Client: My target is a DUF3813 domain-containing protein from Bacillaceae, and my binder is an antibody Fv, numbered sequentially along each chain.

Target: MANNFMQQARNAMNRLTNMTNGGQNVSEQEKQAARNAIQSAYTSASPEEQEQLQQLEEQLNRHNQMQ

Starting design: VH: QVQLQESGPGLVKPSETLSLTCTVSGGPILRVKILLGWIRQPPGKGLEWIGSILGYNLTNYNPSLKSRVTISVDTSKNQFSLKMNSMTAADTAVYYCARADLRNFPGVPIRGALAFEYWGQGTLVTVSS VL: QSALTQPPSVSGAPGQRVAISCTGSSAFIGPGTAVHWYQQLPRTAPKLLIYGRSNRPSGVPDRFSGSQSGTSASLVITGLQPEDEADYFCQSTTSNISYFVFGTGTKVTVL

The predicted pose of the binder on its target:
């Protein structure tokens, strides 16, 4: 069954990546939106989706460290 | 190897606020699969869940304590904390912090994996008048 | 008052089998939940013994087993040893993950 929150998490991460590629500062609001989307996806995630979420989480953590 | 250590005062006066900190070594505290918790045990009695954080911000508290409890995270120190207001003699207990990495519970759905894997040694908090 | 009820005590001779029940409403023990078990030796922190109804963490002897059916869960100790004398607690979380609850606790005495 498709996890609608998974697509929201991927979309939030794509926005963060696009901001970084465009030389923009990544706001705390966008980082929090990504965290919220990842958290919402997690509770109903399949094992495969959980692994995808872990990779998105690592991407988010790299953005946090660049601040 | 993940280790947890509680720190804070052992003696609190009635009506004052308890502040305890749990320092975690050997693993992260702010990840979607990390469960953090505070549990207490009055002398000679059972375990009482105080509250927990799952992941980034899924925070829940024991309804009987919710009005006076706050759990928070400080990732720069790899610590999480318990604040409990309006302490009374009934709050005298050993206070434990606890953590789980749900990746260590393979083959179990997330809702069935919410167990506490590692515990601190516990710290006795006495509320004396 | 705990939503998970255990007998206050059970006892057995070395080598015998003891069982500890944990009962509650379907909100705490049911299809969307799993009971976990902890051993607490005297003056020590609890140690995770069984997770997810029946799984043993590494290092836990196979004489400890867990099960769950209906609104009840059970921890069974076979081949009872003197070092098993401890308090045992069940624990569950509601399916919406908003409540964690520990059982009332059971003291196991080895005769």
């Amino acid at each position: 069954m498709a996890n609608n929150f998974m697509q929201q998490a991927r979309n939030a991460m794509n926005r963060l990546t696009n901001m970084t590629n465009g030389g923009q500062n990544v706001s705390e609001q966008e980082k929090q939106a990504a965290r919220n989307a990842i958290q919402s996806a997690y509770t109903s995630a399949s094992p495969e989706e959980q692994e995808q979420l872990q990779q998105l989480e690592e991407q988010l953590n790299r953005h946090n460290q660049m601040q | 190897q993940v280790q947890l250590q509680e720190s804070g005062p052992g003696l609190v006066k009635p009506s004052e606020t308890l502040s305890l900190t749990c320092t975690v070594s050997g693993g992260p505290i702010l990840r979607v699969k990390i469960l953090l918790g505070w549990i207490r045990q009055p002398p000679g009695k059972g375990l009482e869940w105080i509250g927990s954080i799952l992941g980034y911000n899924l925070t829940n508290y024991n309804p009987s304590l919710k009005s006076r409890v706050t759990i928070s995270v400080d990732t720069s120190k790899n610590q999480f904390s318990l604040k409990m207001n309006s302490m009374t003699a009934a709050d005298t207990a050993v206070y434990y912090c606890a953590r789980a990495d749900l990746r260590n519970f393979p083959g179990v759905p997330i809702r069935g994996a919410l167990a506490f894997e590692y515990w601190g040694q516990g710290t006795l908090v006495t509320v004396s008048s | 008052q705990s939503a998970l009820t255990q007998p206050p005590s059970v006892s057995g001779a070395p080598g015998q089998r003891v069982a500890i029940s944990c009962t509650g409403s379907s909100a705490f023990i049911g299809p969307g939940t799993a009971v976990h078990w902890y051993q607490q030796l005297p003056r020590t922190a609890p140690k995770l013994l069984i997770y997810g109804r029946s799984n043993r963490p590494s290092g836990v002897p196979d004489r400890f087993s867990g099960s769950q059916s209906g609104t009840s869960a059970s921890l069974v100790i076979t081949g009872l040893q003197p070092e098993d004398e401890a308090d045992y607690f069940c624990q569950s979380t509601t399916s919406n993950i908003s409540y964690f609850v520990f059982g009332t606790g059971t003291k196991v005495t080895v005769l």

Where is the site?

Consultant: On a mostly helical stretch of the target, including R35, I38, Q39, Y42 and E57. Every structure and outcome here is computed, not measured.

Client: Changing heavy-chain R to N at position 31 leaves predicted binding about equal. True or false?

Consultant: False; it is worse. R31 lies against target E57, and the mutant has no reliable pose. Shorter, neutral asparagine may miss arginine's reach and charge attraction.

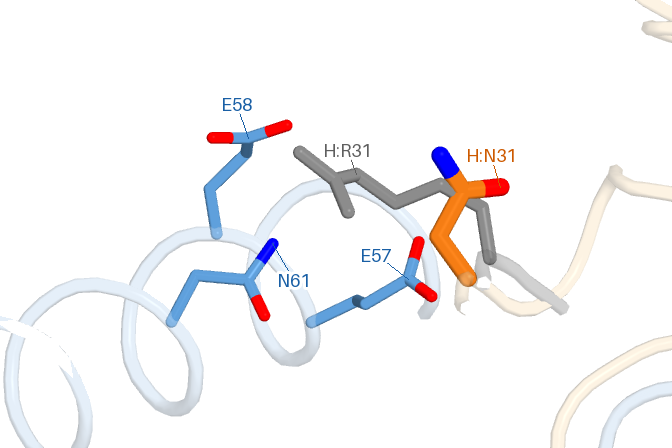
Heavy-chain R (gray) to N (orange) at position 31, with target E57, E58 and N61 (blue). Each close-up shows one of several predicted models, with close polar atoms joined by dashes; a bond that most other predictions lack is treated as absent in the text.

Client: Classify heavy-chain R to I at position 31, K to Q at 33 and L to A at 58: enhancing, neutral or detrimental?

Consultant: Detrimental, as predicted. The original residues touch target E57, Y42 and Q39, respectively. The mutant sheds two positive charges and docks uncertainly, with no single substitution to blame.

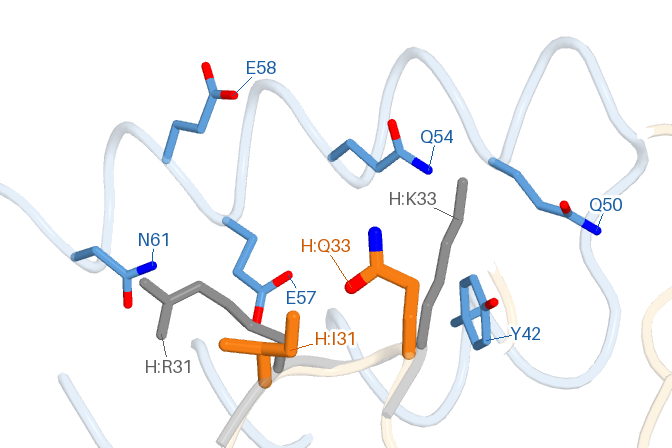
Heavy-chain substitutions at 31 and 33, with target Y42 and E57.

Client: Is heavy-chain Y to F at position 56 with L to G at 58 better, worse or the same?

Consultant: Predicted worse, without a dependable pose. Y56 rests on target R35 and hydrogen-bonds to E57 and, through backbone, Q39. Phenylalanine lacks its hydroxyl, while glycine removes the side chain touching target Q39.

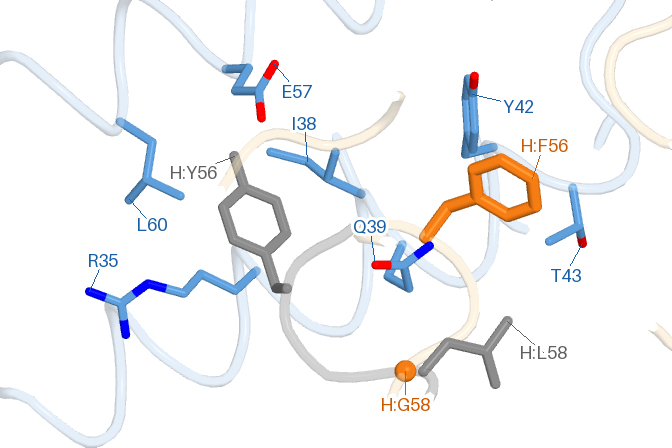
Heavy-chain substitutions at 56 and 58, overlaid on the parent pose, with target R35, Q39 and E57.

Client: Assume heavy-chain G to D at position 55 and light-chain I to M at 97. Is binding predicted to drop?

Consultant: Yes, and the pose becomes uncertain. G55 only grazes target Q39 and I97 has no lasting contact, so contacts explain little.

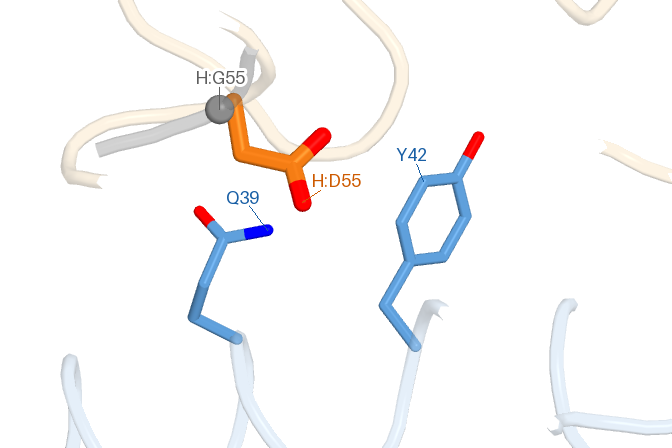
Heavy-chain G to D at position 55, overlaid on the parent pose, with target Q39 and Y42.

Client: Heavy-chain Y to F at position 56 with L to V at 102 matches the parent sequence. True or false?

Consultant: False; predicted binding weakens, with no settled pose. L102 just brushes target Y42, so the hydroxyl missing near target E57 is the likelier cause.

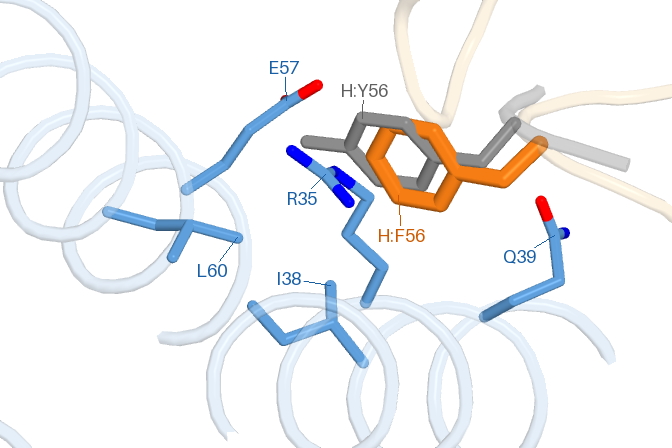
Heavy-chain Y to F at position 56, with target R35, Q39 and E57.

Client: How would you classify heavy-chain V to I at position 32?

Consultant: Neutral in the prediction, so the parent sequence stays. Both branched hydrophobic residues nestle against target I38, Q39, Y42 and E57, with a backbone hydrogen bond to E57. Heavy-chain N57 adds a backbone bond to target Q39, without evident benefit.

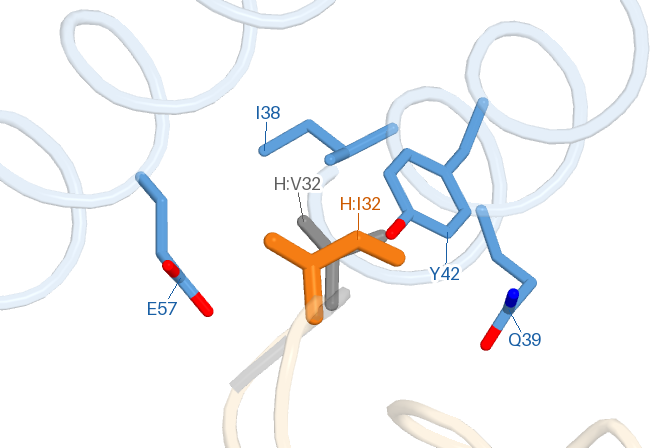
Heavy-chain V to I at position 32, with target I38, Q39, Y42 and E57.

Client: Is heavy-chain Y to F at position 56 alone better, worse or the same?

Consultant: Worse, computationally, and the pose is unreliable. Only the hydroxyl is removed, which suggests that its hydrogen bond to target E57 helps anchor the antibody.

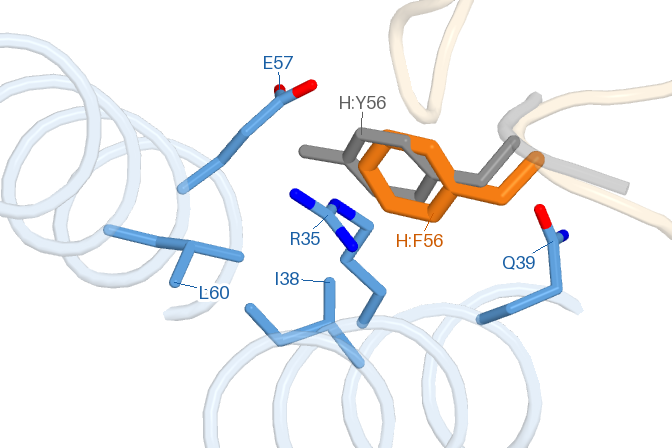
Heavy-chain Y to F at position 56, with target R35, I38 and E57.

Client: Assume heavy-chain G to D at position 55, L to Y at 58 and I to F at 110. Does predicted binding drop?

Consultant: It does, with no convincing pose. G55 and L58 border target Q39, and I110 meets target Y42 and Q50. All three grow, so crowding is plausible.

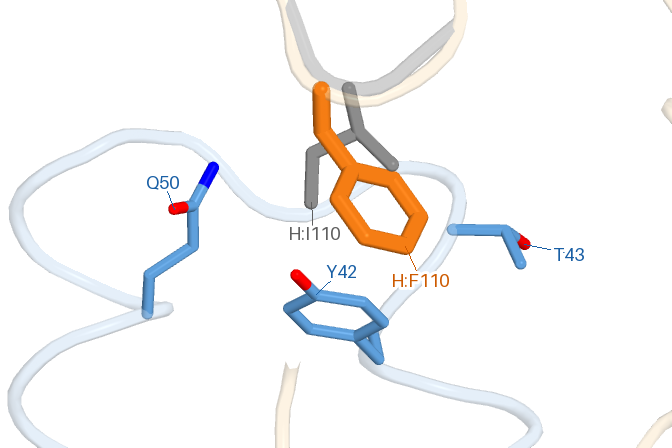
Heavy-chain I to F at position 110, overlaid on the parent pose, with target Y42, T43 and Q50.

Client: Heavy-chain V to T at position 32 makes little difference. True or false?

Consultant: False; it is predicted to bind worse and docks uncertainly. Threonine keeps valine's shape but swaps a methyl for a hydroxyl, probably a poor match for target I38 and Y42.

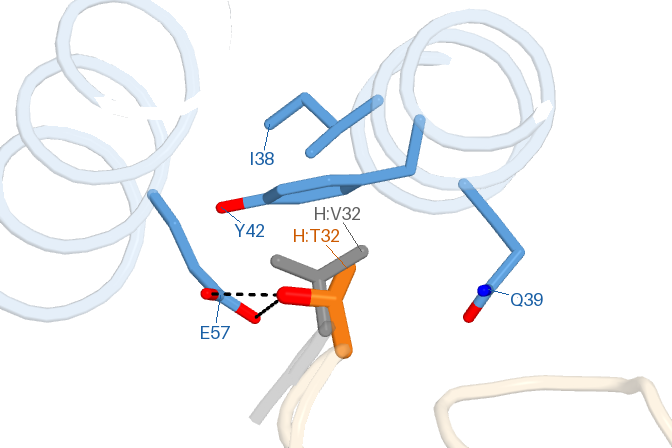
Heavy-chain V to T at position 32, with target I38 and Y42.

Client: Classify heavy-chain R to L at position 31 with L to S at 54.

Consultant: Predicted detrimental, with no firm pose. Arginine again disappears from beside target E57, though L54, which skims target Q39 and Y42, may also matter.

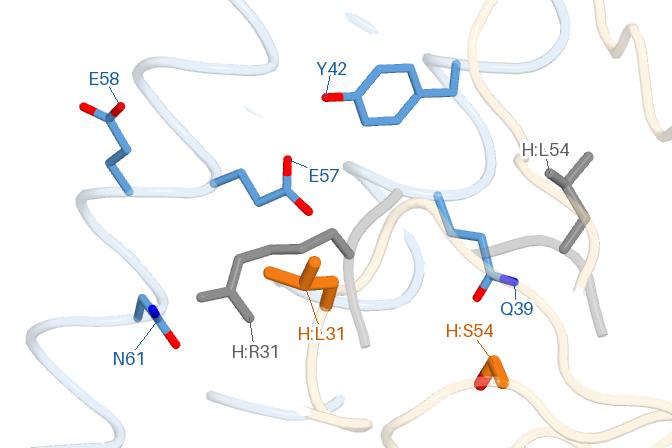
Heavy-chain substitutions at 31 and 54, with target Q39, Y42 and E57.

Client: Is heavy-chain V to I at position 32 with L to V at 102 better, worse or the same?

Consultant: Predicted better, and it becomes the parent sequence. Both positions keep their contacts, while heavy-chain N104 now reaches target P47. Since I32 alone is neutral, V102 or the pairing may help by resettling CDR-H3.

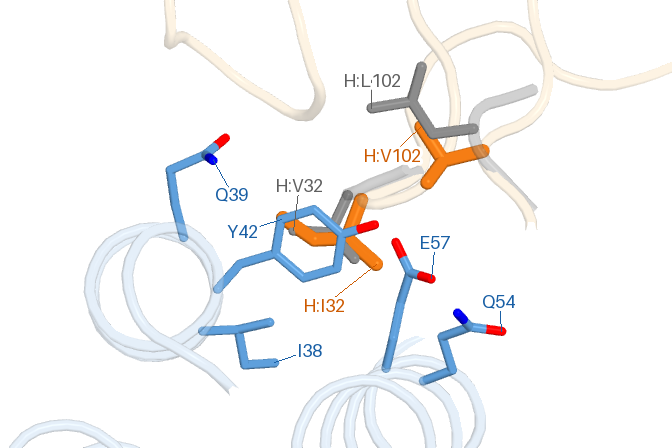
Heavy-chain substitutions at 32 and 102, with target I38, Y42 and E57.

Client: Assume heavy-chain K to N at position 33, G to P at 55 and N to S at 57. Is binding expected to drop?

Consultant: Yes, sharply, leaving no trustworthy pose. In the parent sequence, K33 grazes target Y42 and Q54, G55 grazes target Q39, and N57 makes a backbone bond to Q39. Rigid proline could distort CDR-H2, but it isn't isolated.

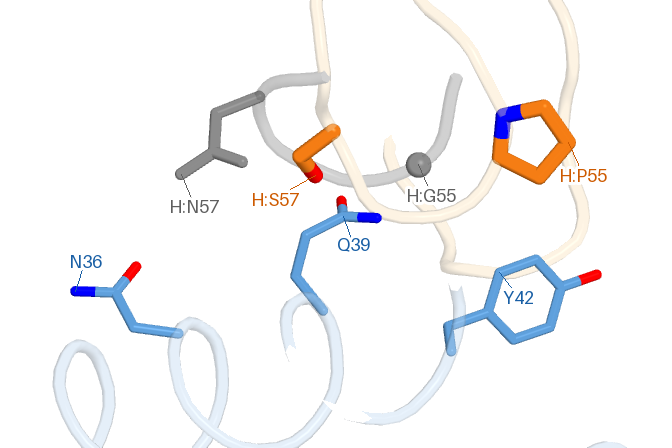
Heavy-chain substitutions at 55 and 57, overlaid on the parent pose, with target N36, Q39 and Y42.

Client: Heavy-chain L to F at position 30 binds about like the parent sequence. True or false?

Consultant: False; it is predicted to bind far better and is carried forward. Leucine hardly reaches target E57, whereas phenylalanine lies against target R35. An aromatic face suits arginine's flat, charged group, plausibly explaining the gain.

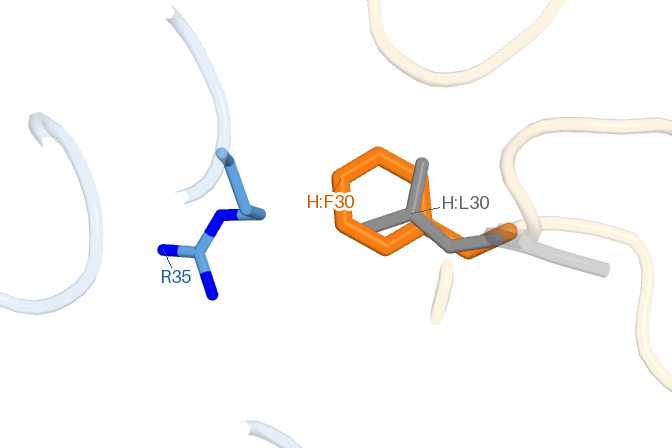
Heavy-chain L to F at position 30, with target R35.

Client: Classify heavy-chain I to T at position 32 with N to H at 104.

Consultant: Strongly detrimental in the prediction, with an unresolved pose. Threonine again puts polarity beside target I38 and Y42. Replacing N104, which touches target P47 and hydrogen-bonds to Q50, may add to the loss.

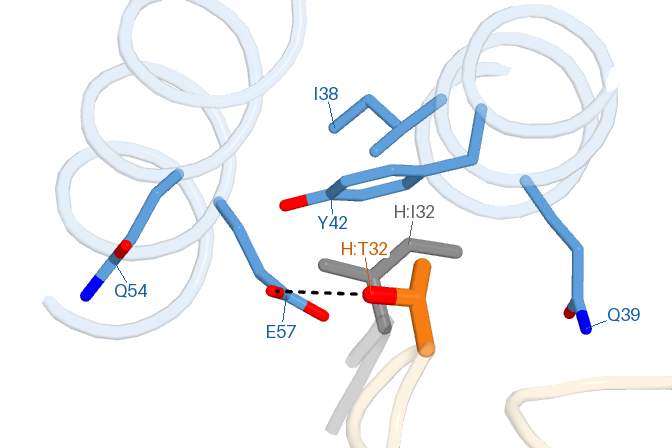
Heavy-chain I to T at position 32, with target I38, Y42 and E57.

Client: Is heavy-chain L to T at position 58 better, worse or the same?

Consultant: Predicted far worse. Leucine only brushes target Q39 and T43 in this parent sequence, and threonine gains a hydrogen bond to Q39. The contacts don't explain the decline; an extra hydrogen bond guarantees nothing.

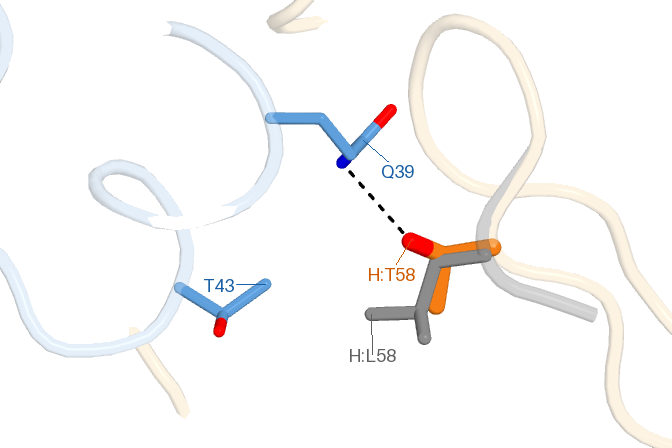
Heavy-chain L to T at position 58, with target Q39 and T43.

Client: Assume heavy-chain K to S at position 33, A to G at 100 and G to W at 112. Is binding predicted to drop?

Consultant: No, it is predicted to rise, making this the parent sequence. S33 skims target Y42 and Q54 as lysine does, and positions 100 and 112 remain without stable contact. Light-chain I97 newly meets target T43, suggesting an indirect effect that no single substitution can claim.

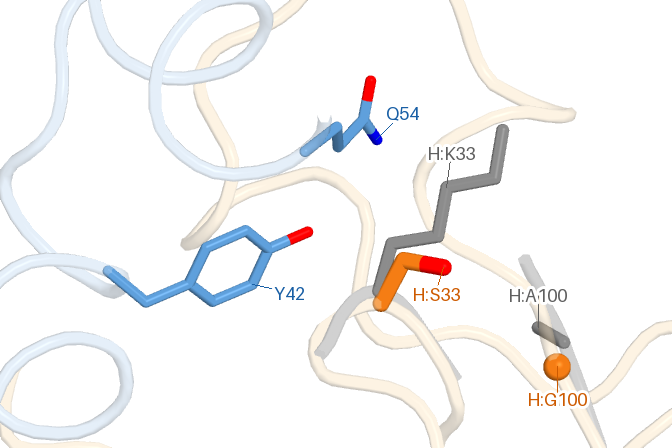
Heavy-chain substitutions at 33 and 100, with target Y42 and Q54.

Client: Heavy-chain I to A at position 32 with Y to L at 56 leaves binding level. True or false?

Consultant: False; predicted binding is far worse. Alanine keeps target Y42 but loses I38, and leucine loses target E57. Heavy-chain L54 and N57 also give up backbone bonds to target Q39. New contacts, including heavy-chain A32's backbone bond to Q39, apparently cannot compensate.

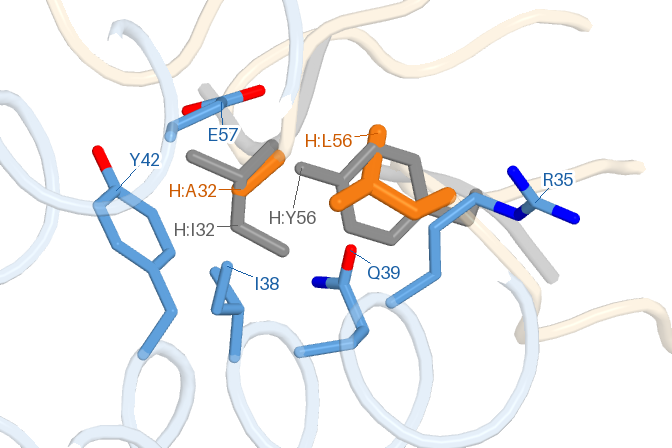
Heavy-chain substitutions at 32 and 56, with target I38, Q39, Y42 and E57.

Client: Which design comes out best?

Consultant: The one carrying heavy-chain F30, I32, S33, G100, V102 and W112. It is predicted to bind far better than the start, with a confidently modelled interface.

Final design: VH: QVQLQESGPGLVKPSETLSLTCTVSGGPIFRISILLGWIRQPPGKGLEWIGSILGYNLTNYNPSLKSRVTISVDTSKNQFSLKMNSMTAADTAVYYCARGDVRNFPGVPIRWALAFEYWGQGTLVTVSS VL: QSALTQPPSVSGAPGQRVAISCTGSSAFIGPGTAVHWYQQLPRTAPKLLIYGRSNRPSGVPDRFSGSQSGTSASLVITGLQPEDEADYFCQSTTSNISYFVFGTGTKVTVL

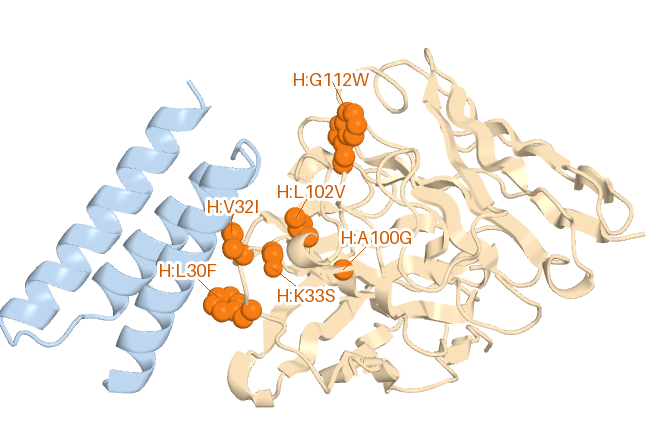
The final complex, target pale blue and binder pale orange, with changed side chains as orange spheres.

Client: What does this target want from a binder?

Consultant: The predictions favor, on the heavy chain, an aromatic at 30 against target R35, arginine at 31 beside target E57, valine or isoleucine at 32 against target I38 and Y42, and tyrosine at 56 hydrogen-bonding to target E57. Backbone bonds from heavy-chain 54 and 57 hold target Q39. Heavy-chain I110 covers target Y42 and Q50, heavy-chain R103 meets target Q54, and heavy-chain R111 bonds to target T43 and S44.

They disfavor asparagine at heavy-chain 31, threonine at 32 or 58, and losing the hydroxyl at 56. Heavy-chain G55 also seems worth keeping, though it only changes alongside other substitutions.